Researcher: The surface our binder covers is a largely hydrophobic patch of helices and neighbouring loops on sirohydrochlorin cobaltochelatase from Brachymonas denitrificans.

The target sequence is: MTEMDGALLVAHGSRDPAWSQPFEAVAQLLKAGRPGLAVELGFVEIQEPKCLAAGDALARQGCRHVLVIPMFLGAGHHVRVDMAKLLEQLSANWRGVEWRLAPAIGEMPAFHQAVAGVLNEALRTRLDV

The starting design, a 63-residue minibinder, is: SSSLTIEEMIAGALLIAEEKATNPDMDREFAARLLRRFIREAKKQGNEELAEVFEKLLKAVEQ

Predicted starting complex, target first:
């Protein structure tokens, strides 16, 4: 019965903010497609806001059910440990909020299909450039 | 002939950005070629805001 009312996108971060533009675009598309959904982008390192601060912002906006989405291609051991620590910290800070961890985007079949579409286009047209 | 969806172009841009974060030896030439294709397609679709996203990323890739 409970629907997600918040989304926390987690990305690595970079010194050049141009590298975060695709993640910002995803956040804007989510907001546009689901006007009642709160969306925040948080960074593991380098950039602000960090993941905890972005999660705090969602909780302060009144979110009760937040999906945490790692915007990573792979979910190796270090990523899994880091995400578990993040969820533990968020849950400790906000006992009234349910934080649910999604698979990393690289593990999602819909992402695989989109990437394959891009690669098929690249394969078809690479000699024509 | 060919058209890329917004979802496909963004997925490609996410791939590029994530590889930058995890692979210091990423293939910047391939990334740049792909982003130029995305810029052309976004403009063809009249999506100037999305084209600007890809243009900014392209500048970073080419540095």
């Amino acid at each position: 019965m409970t629907e997600m009312d918040g989304a926390l996108l987690v990305a690595h971060g970079s010194r050049d903010p141009a590298w975060s533009q695709p993640f910002e675009a995803v956040a804007q598309l989510l907001k546009a497609g689901r006007p009642g959904l709160a969306v925040e982008l948080g960074f593991v390192e380098i950039q602000e806001p960090k993941c905890l601060a972005a999660g705090d912002a969602l909780a302060r906006q009144g979110c009760r059910h937040v999906l945490v989405i790692p915007m990573f291609l792979g979910a190796g051991h270090h990523v899994r440990v880091d995400m578990a620590k993040l969820l533990e910290q968020l849950s400790a800070n906000w006992r009234g909020v349910e934080w649910r961890l999604a698979p990393a985007i690289g593990e999602m079949p819909a992402f695989h299909q989109a990437v394959a579409g891009v690669l098929n286009e690249a394969l078809r047209t690479r000699l024509d450039v | 002939s060919s058209s890329l969806t917004i979802e496909e172009m963004i997925a490609g841009a996410l791939l590029i950005a994530e590889e930058k974060a995890t692979n210091p030896d990423m293939d910047r030439e391939f990334a740049a070629r792909l982003l130029r294709r995305f810029i052309r397609e976004a403009k063809k679709q009249g999506n100037e805001e999305l084209a600007e996203v890809f243009e900014k990323l392209l500048k970073a890739v080419e540095q």

How do they meet?

Modeller: The binder's first helix lies across the target's Pro22, Phe23, Leu73 and Phe111. Its second reaches the target's Val118 and Glu121, and its third the target's Trp19. All structures and outcomes here are computational estimates, and none has been measured. Each step mutates the best binder so far, which we call the parent sequence.

Researcher: What is the expected effect of Lys20Leu, in the first helix?

Modeller: It is expected to diminish binding greatly. Lys20 rests against the target's Trp19, and with leucine the binder has no reliable placement. A branched hydrocarbon may suit this site less than a flexible chain with a polar tip.

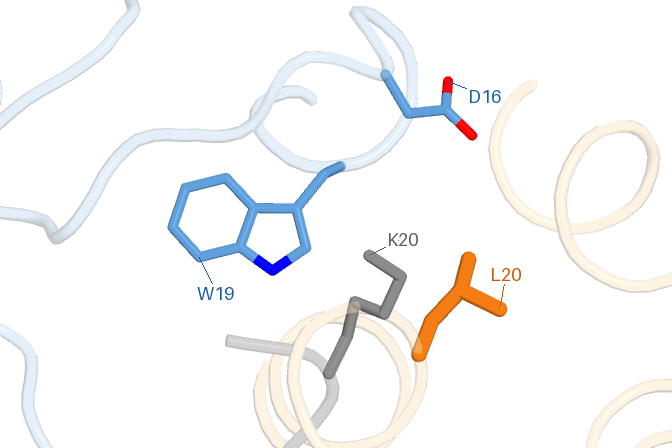
Lys20Leu near the target's Asp16 and Trp19, with the old side chain gray, the new one orange and target residues blue. These views use one predicted model apiece and draw its polar contacts as dashes; a bond that most other predictions lack is treated as absent in the text.

Researcher: Should we expect Ser2Lys + Leu4Ala + Val61Tyr to improve the binder?

Modeller: No, expect a steep decline, with no dependable docking. In the opening loop, Ser2 hydrogen-bonds to the target's Glu121 and Leu4 leans on it, while Val61 in the third helix meets the target's Trp19. Both ends change, so neither can be singled out.

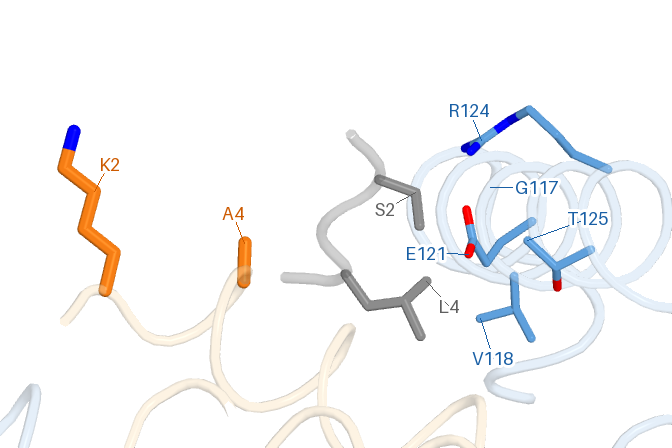
Ser2Lys + Leu4Ala near the target's Val118, Glu121 and Arg124, with the variant laid onto the earlier pose.

Researcher: Does Ala11Leu + Glu18Met + Phe38Val bind better or worse than the parent sequence?

Modeller: Much worse in the prediction, and its position becomes uncertain. Ala11 fits against the target's Phe111 and Ala114, Glu18 hydrogen-bonds to the target's His12, and Phe38 covers the target's Val118. Crowding, a lost hydrogen bond or reduced hydrophobic cover could each contribute.

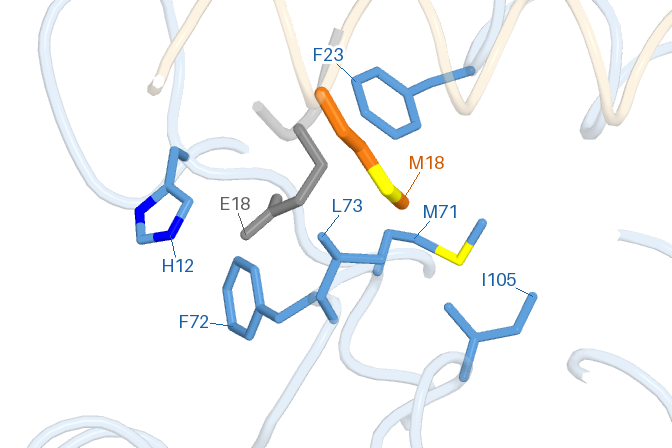
Glu18Met near the target's His12, Phe72 and Leu73.

Researcher: Assume Leu14Ile. Is binding predicted to drop?

Modeller: No, it is predicted to rise, and this becomes the parent sequence. Leu14, midway along the first helix, touches the target's Pro22, Phe23, Val26, Met71 and Phe111. Isoleucine keeps just the phenylalanines, but the binder's Glu18 gains a hydrogen bond to the backbone of the target's Leu73, and the binder's Phe30 reaches the target's Leu127. The altered branching may let the binder settle better.

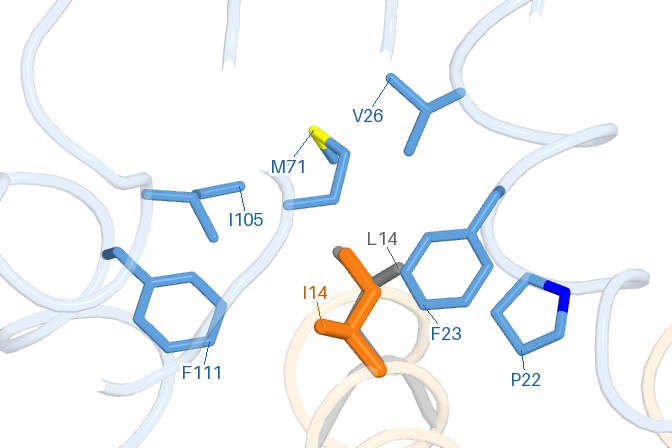
Leu14Ile among the target's Pro22, Phe23, Val26, Met71 and Phe111.

Researcher: How does Ile10Tyr + Ala13Lys + Arg37Ser stack up?

Modeller: Far behind in predicted binding, without a trustworthy arrangement. Ile10 and Ala13 face the target's Leu29 and Pro22, where larger, more polar groups may fit poorly. Serine also cannot keep Arg37's salt bridge to the target's Glu121.

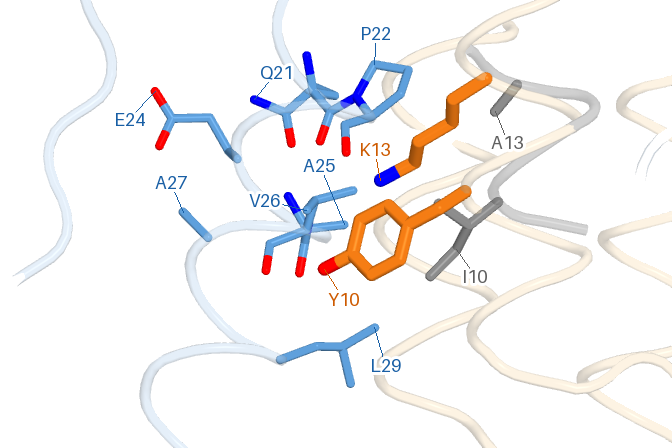
Ile10Tyr + Ala13Lys near the target's Pro22, Ala25 and Leu29, with the variant laid onto the earlier pose.

Researcher: What should Phe38Tyr + Leu57Gln + Val61Leu do?

Modeller: It is expected to weaken binding sharply, leaving the placement unresolved. Phe38 contacts the target's Val118, while Leu57 and Val61 flank the target's Trp19. Adding polarity at 38 and 57 may spoil hydrophobic contacts, though the change at 61 could matter too.

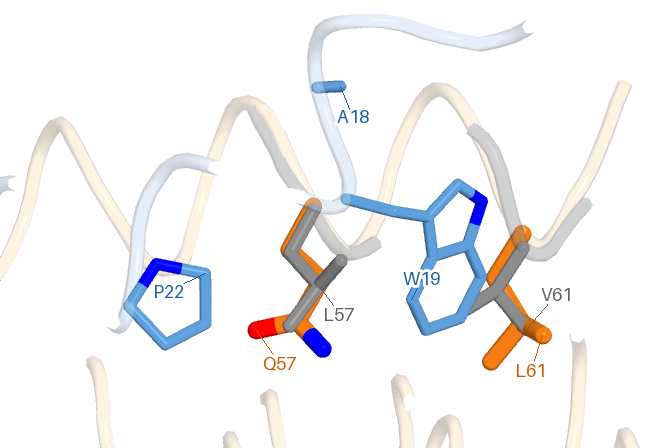
Leu57Gln + Val61Leu near the target's Ala18, Trp19 and Pro22.

Researcher: Would Ile14Phe + Glu18Ile + Lys56His be an improvement?

Modeller: No, expect a large decline and no credible complex. A ring at 14 may crowd the target's Phe23 and Phe111. Isoleucine cannot make Glu18's side-chain hydrogen bonds, and histidine may not reproduce Lys56's contact with the target's Gln21.

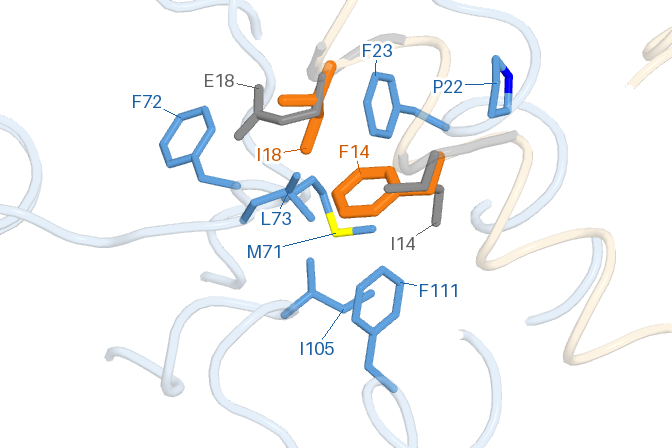
Ile14Phe + Glu18Ile near the target's Phe23, Leu73 and Phe111, with the variant laid onto the earlier pose.

Researcher: Is Ile14Phe + Phe30Leu + Ala60Glu better or worse?

Modeller: Predicted binding is far worse, again with uncertain docking. Besides enlarging 14, this removes the ring that meets the target's Leu127 and puts a charge where Ala60 touches the target's Trp19. Phe14 is therefore suspect, but not isolated.

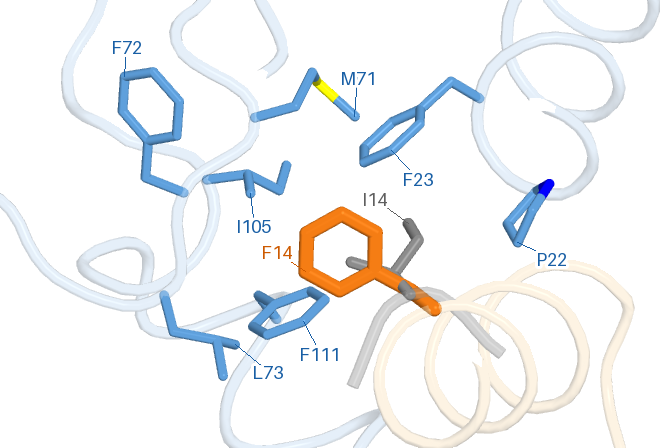
Ile14Phe near the target's Phe23, Met71 and Phe111.

Researcher: With Ser2Glu + Leu4Asp + Arg37Phe, is binding predicted to drop?

Modeller: Yes, heavily, and no clear binding mode emerges. All three original residues contact the target's Glu121. Adding acids near that carboxylate while removing the arginine could create repulsion.

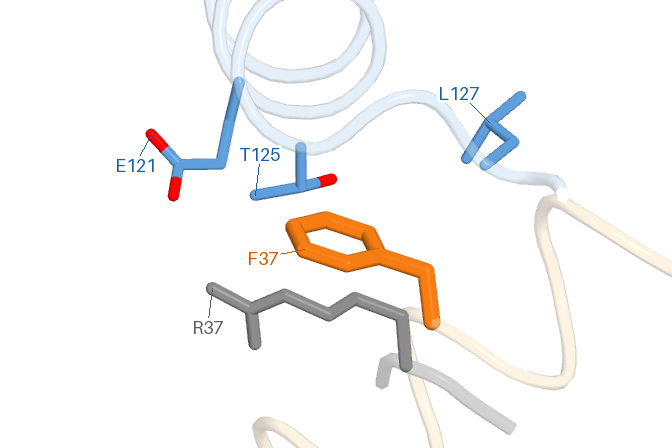
Arg37Phe near the target's Glu121, Thr125 and Leu127.

Researcher: How does Glu8Leu + Glu18Tyr + Val61Tyr compare?

Modeller: It is predicted to trail by a wide margin, with its position in doubt. Glu8 lies along the target's Ala114, Gly117 and Val118. Tyrosines may be too bulky where Glu18 bonds to the target's His12 and Leu73, or where Val61 meets the target's Trp19.

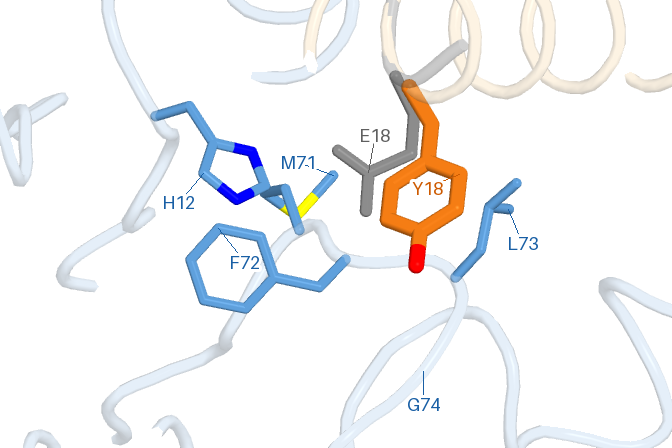
Glu18Tyr near the target's His12, Phe72 and Leu73, with the variant laid onto the earlier pose.

Researcher: What is the expected effect of Phe30His, in the second helix?

Modeller: A large loss of predicted binding, with no firm placement. Phe30 lies against the target's Leu127, and histidine's smaller, polar ring is probably a poor partner for that hydrocarbon.

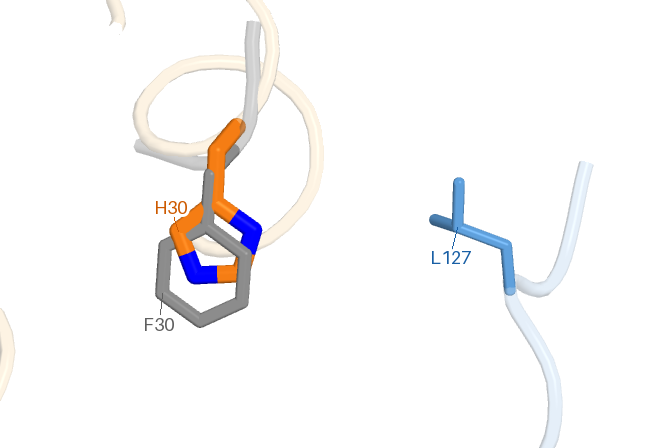
Phe30His beside the target's Leu127.

Researcher: Should Lys20Arg + Ala21Val + Lys56Phe improve things?

Modeller: No, expect a severe decline. The original residues touch the target's Trp19, His12 and Gln21, respectively. The variant docks too uncertainly to show which mutation is responsible.

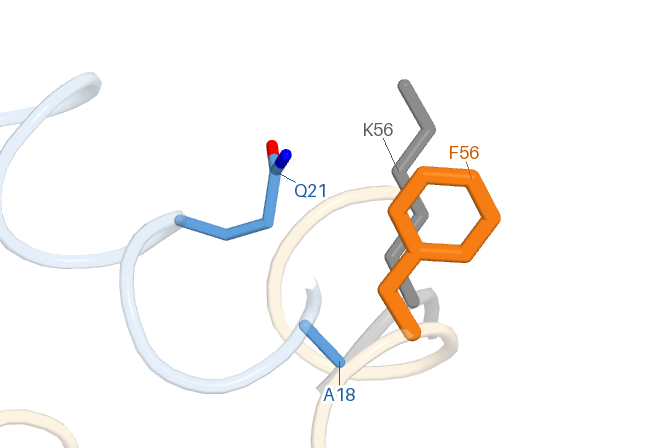
Lys56Phe near the target's Ala18 and Gln21.

Researcher: Is Phe30Leu alone better or worse?

Modeller: Much worse, as modelled. Leucine holds no lasting target contact. The binder's Ile10, Arg33 and Leu34 also lose contacts with the target's Leu29, Asp128 and Val118, respectively. Taken with the histidine result, this suggests position 30 needs size as well as hydrophobicity.

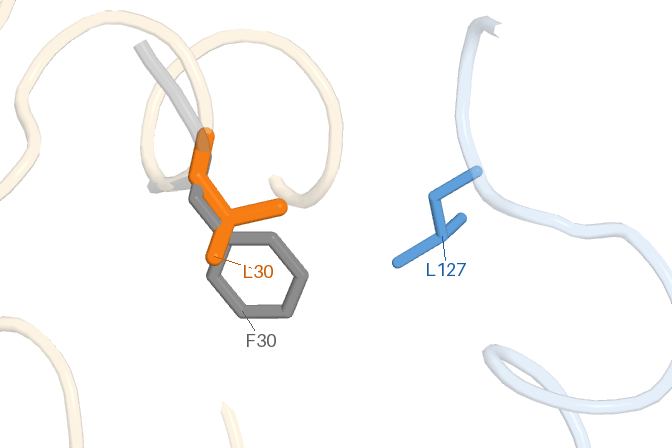
Phe30Leu near the target's Leu127.

Researcher: Assume Ile14Val + Lys20Arg + Ala21Ser. Is a drop predicted?

Modeller: Yes, a clear one. Val14 keeps the target's Phe23 and Phe111 and adds its Pro22, while Arg20 and Ser21 still touch the target's Trp19 and His12. The binder's Glu8 loses the target's Val118, and its Arg33 no longer rests on the target's Asp128. The local contacts do not explain the decline.

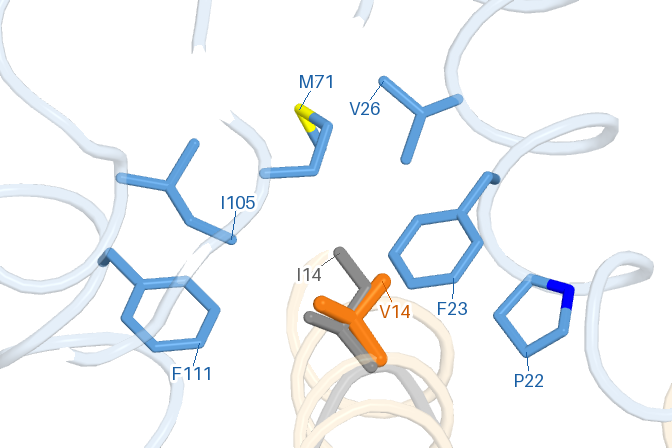
Ile14Val among the target's Pro22, Phe23 and Phe111.

Researcher: How does Leu15Val + Lys20Gln + Ala21Val stack up?

Modeller: Far ahead in predicted binding, so all three enter the parent sequence. Val15 keeps the target's Leu73 and trades its Val115 for Phe111. Gln20 and Val21 retain the target's Trp19 and His12. The first helix may fit more snugly, but no single mutation can be credited. Ala21Val also appeared in an earlier setback, so its companions matter.

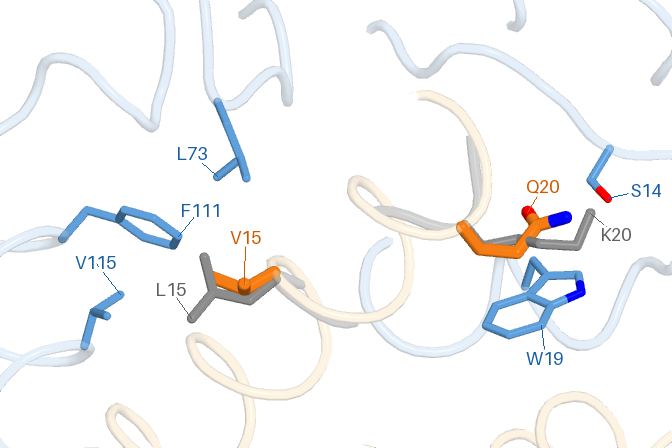
Leu15Val + Lys20Gln near the target's Trp19, Leu73, Phe111 and Val115.

Researcher: What do you expect from Leu4Arg?

Modeller: Greatly diminished predicted binding. Leu4 now lies against the target's Val118 and Glu121. Arginine might seem a partner for that glutamate, but it makes no persistent target contact. The binder's Ile16 gains the target's Trp19, apparently too little to replace a hydrophobic anchor.

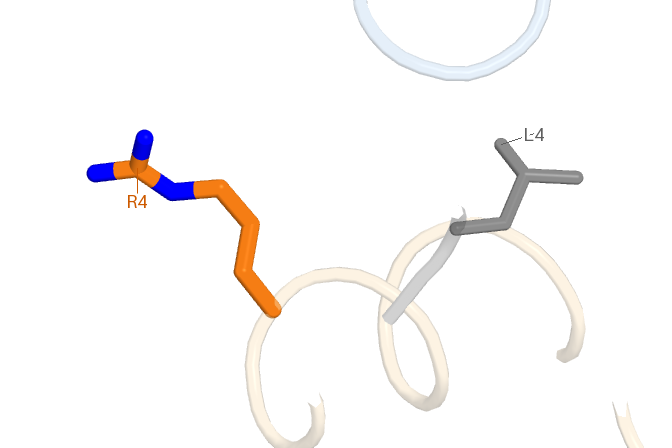
Leu4Arg, with the old binder laid onto the new pose and no target residue close enough to draw.

Researcher: Would Ile10Leu + Glu19Gln + Arg37Leu improve the binder?

Modeller: Yes, improvement is expected, and these are carried forward. Ile10 only grazes the target, whereas Leu10 sits against the target's Ala25 and Leu29. Gln19 brushes the target's Leu73, where Glu19 had no stable contact, and the binder's Ile16 gains the target's Trp19. Leu37 gives up the salt bridge to the target's Glu121, so that bridge appears dispensable here. Closer hydrophobic contact may explain the gain, though the mutations are not separated.

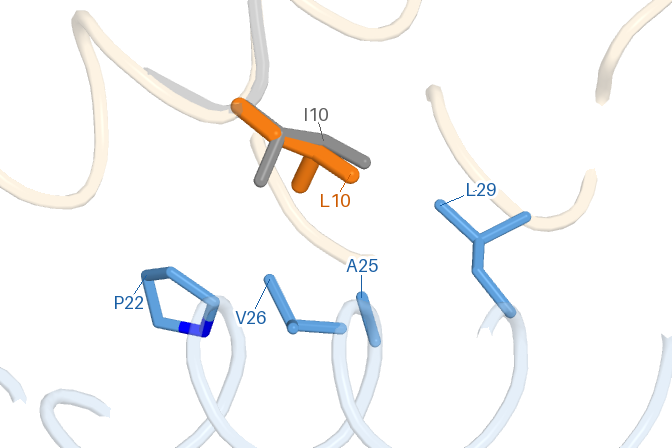
Ile10Leu near the target's Pro22, Ala25, Val26 and Leu29.

Researcher: Is Ala17Arg + Glu29Met + Ala60Asp better or worse?

Modeller: Far worse in the prediction. Ala17 touches the target's Phe23, and Arg17 adds hydrogen bonds to the backbone of the target's His12, Gly13 and Trp19. However, the binder's Glu18 loses its backbone bond and its Phe30 loses the target's Leu127. Asp60 bonds to the target's Trp19 but approaches its like-charged Asp16, and Met29 drops a faint contact with the target's Val129. Displacement or repulsion may outweigh the new bonds.

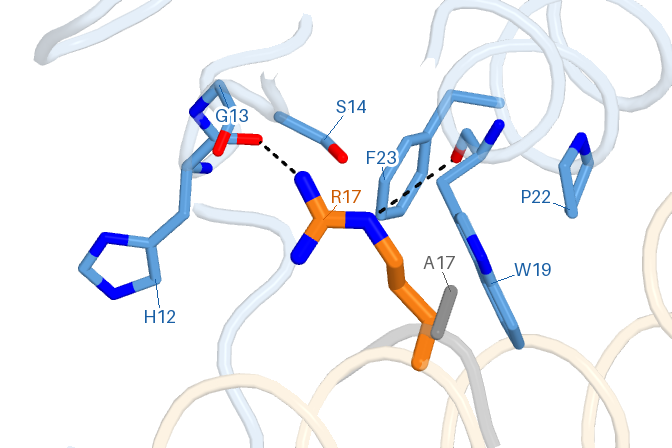
Ala17Arg near the target's His12, Gly13, Trp19 and Phe23.

Researcher: With Ala17Phe alone, is binding predicted to drop?

Modeller: Yes, plainly. The ring keeps the target's Phe23 and adds its His12, Ser14 and Trp19. Yet the binder's Glu8, Ala11 and Ile14 lose the target's Gly117, Ala114 and Phe111, respectively, and the binder's Arg33 nears the target's positively charged Arg126. Bulk at 17 may lever the first helix out of its seat.

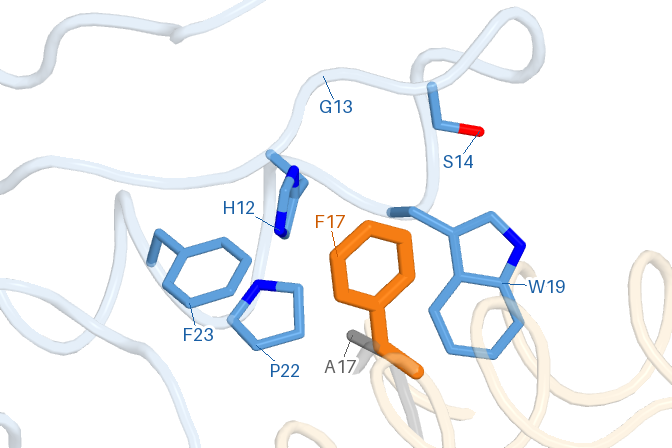
Ala17Phe near the target's His12, Ser14, Trp19 and Phe23.

Researcher: Which design is best overall?

Modeller: The one carrying Ile10Leu + Leu14Ile + Leu15Val + Glu19Gln + Lys20Gln + Ala21Val + Arg37Leu. It is predicted to bind far better than the start, with a confidently modelled interface.

Its sequence is: SSSLTIEEMLAGAIVIAEQQVTNPDMDREFAARLLRLFIREAKKQGNEELAEVFEKLLKAVEQ

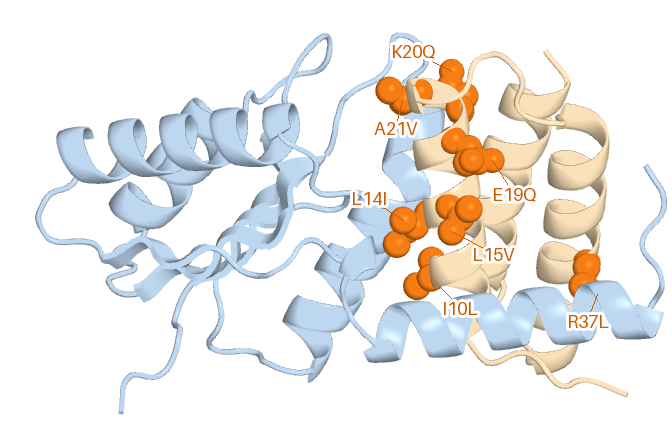
The whole final complex, with the target pale blue, the binder pale orange and side chains that differ from the start as orange spheres.

Researcher: What does this target want from a binder?

Modeller: The predictions favor a closely fitting first helix, with Ile14 against the target's Phe23 and Phe111 and a small Ala17 beside it. Leu10, Val15, Gln20 and Val21 suit that face, though each is supported only in combination. Glu18 supplies hydrogen bonds to the target's His12 and Leu73 backbone and seems worth keeping, although it was never changed alone.

Around that helix, they favor a hydrophobic Leu4 by the target's Val118, the large nonpolar ring of Phe30 on the target's Leu127, and uncharged Leu57, Ala60 and Val61 around the target's Trp19.

They disfavor bulk at binder position 17, arginine at 4, leucine at 20 and smaller replacements at 30. More tentatively, avoid an aromatic ring at 14 and acids near the target's Asp16 or Glu121. A new contact seems to help only if the rest of the binder stays seated.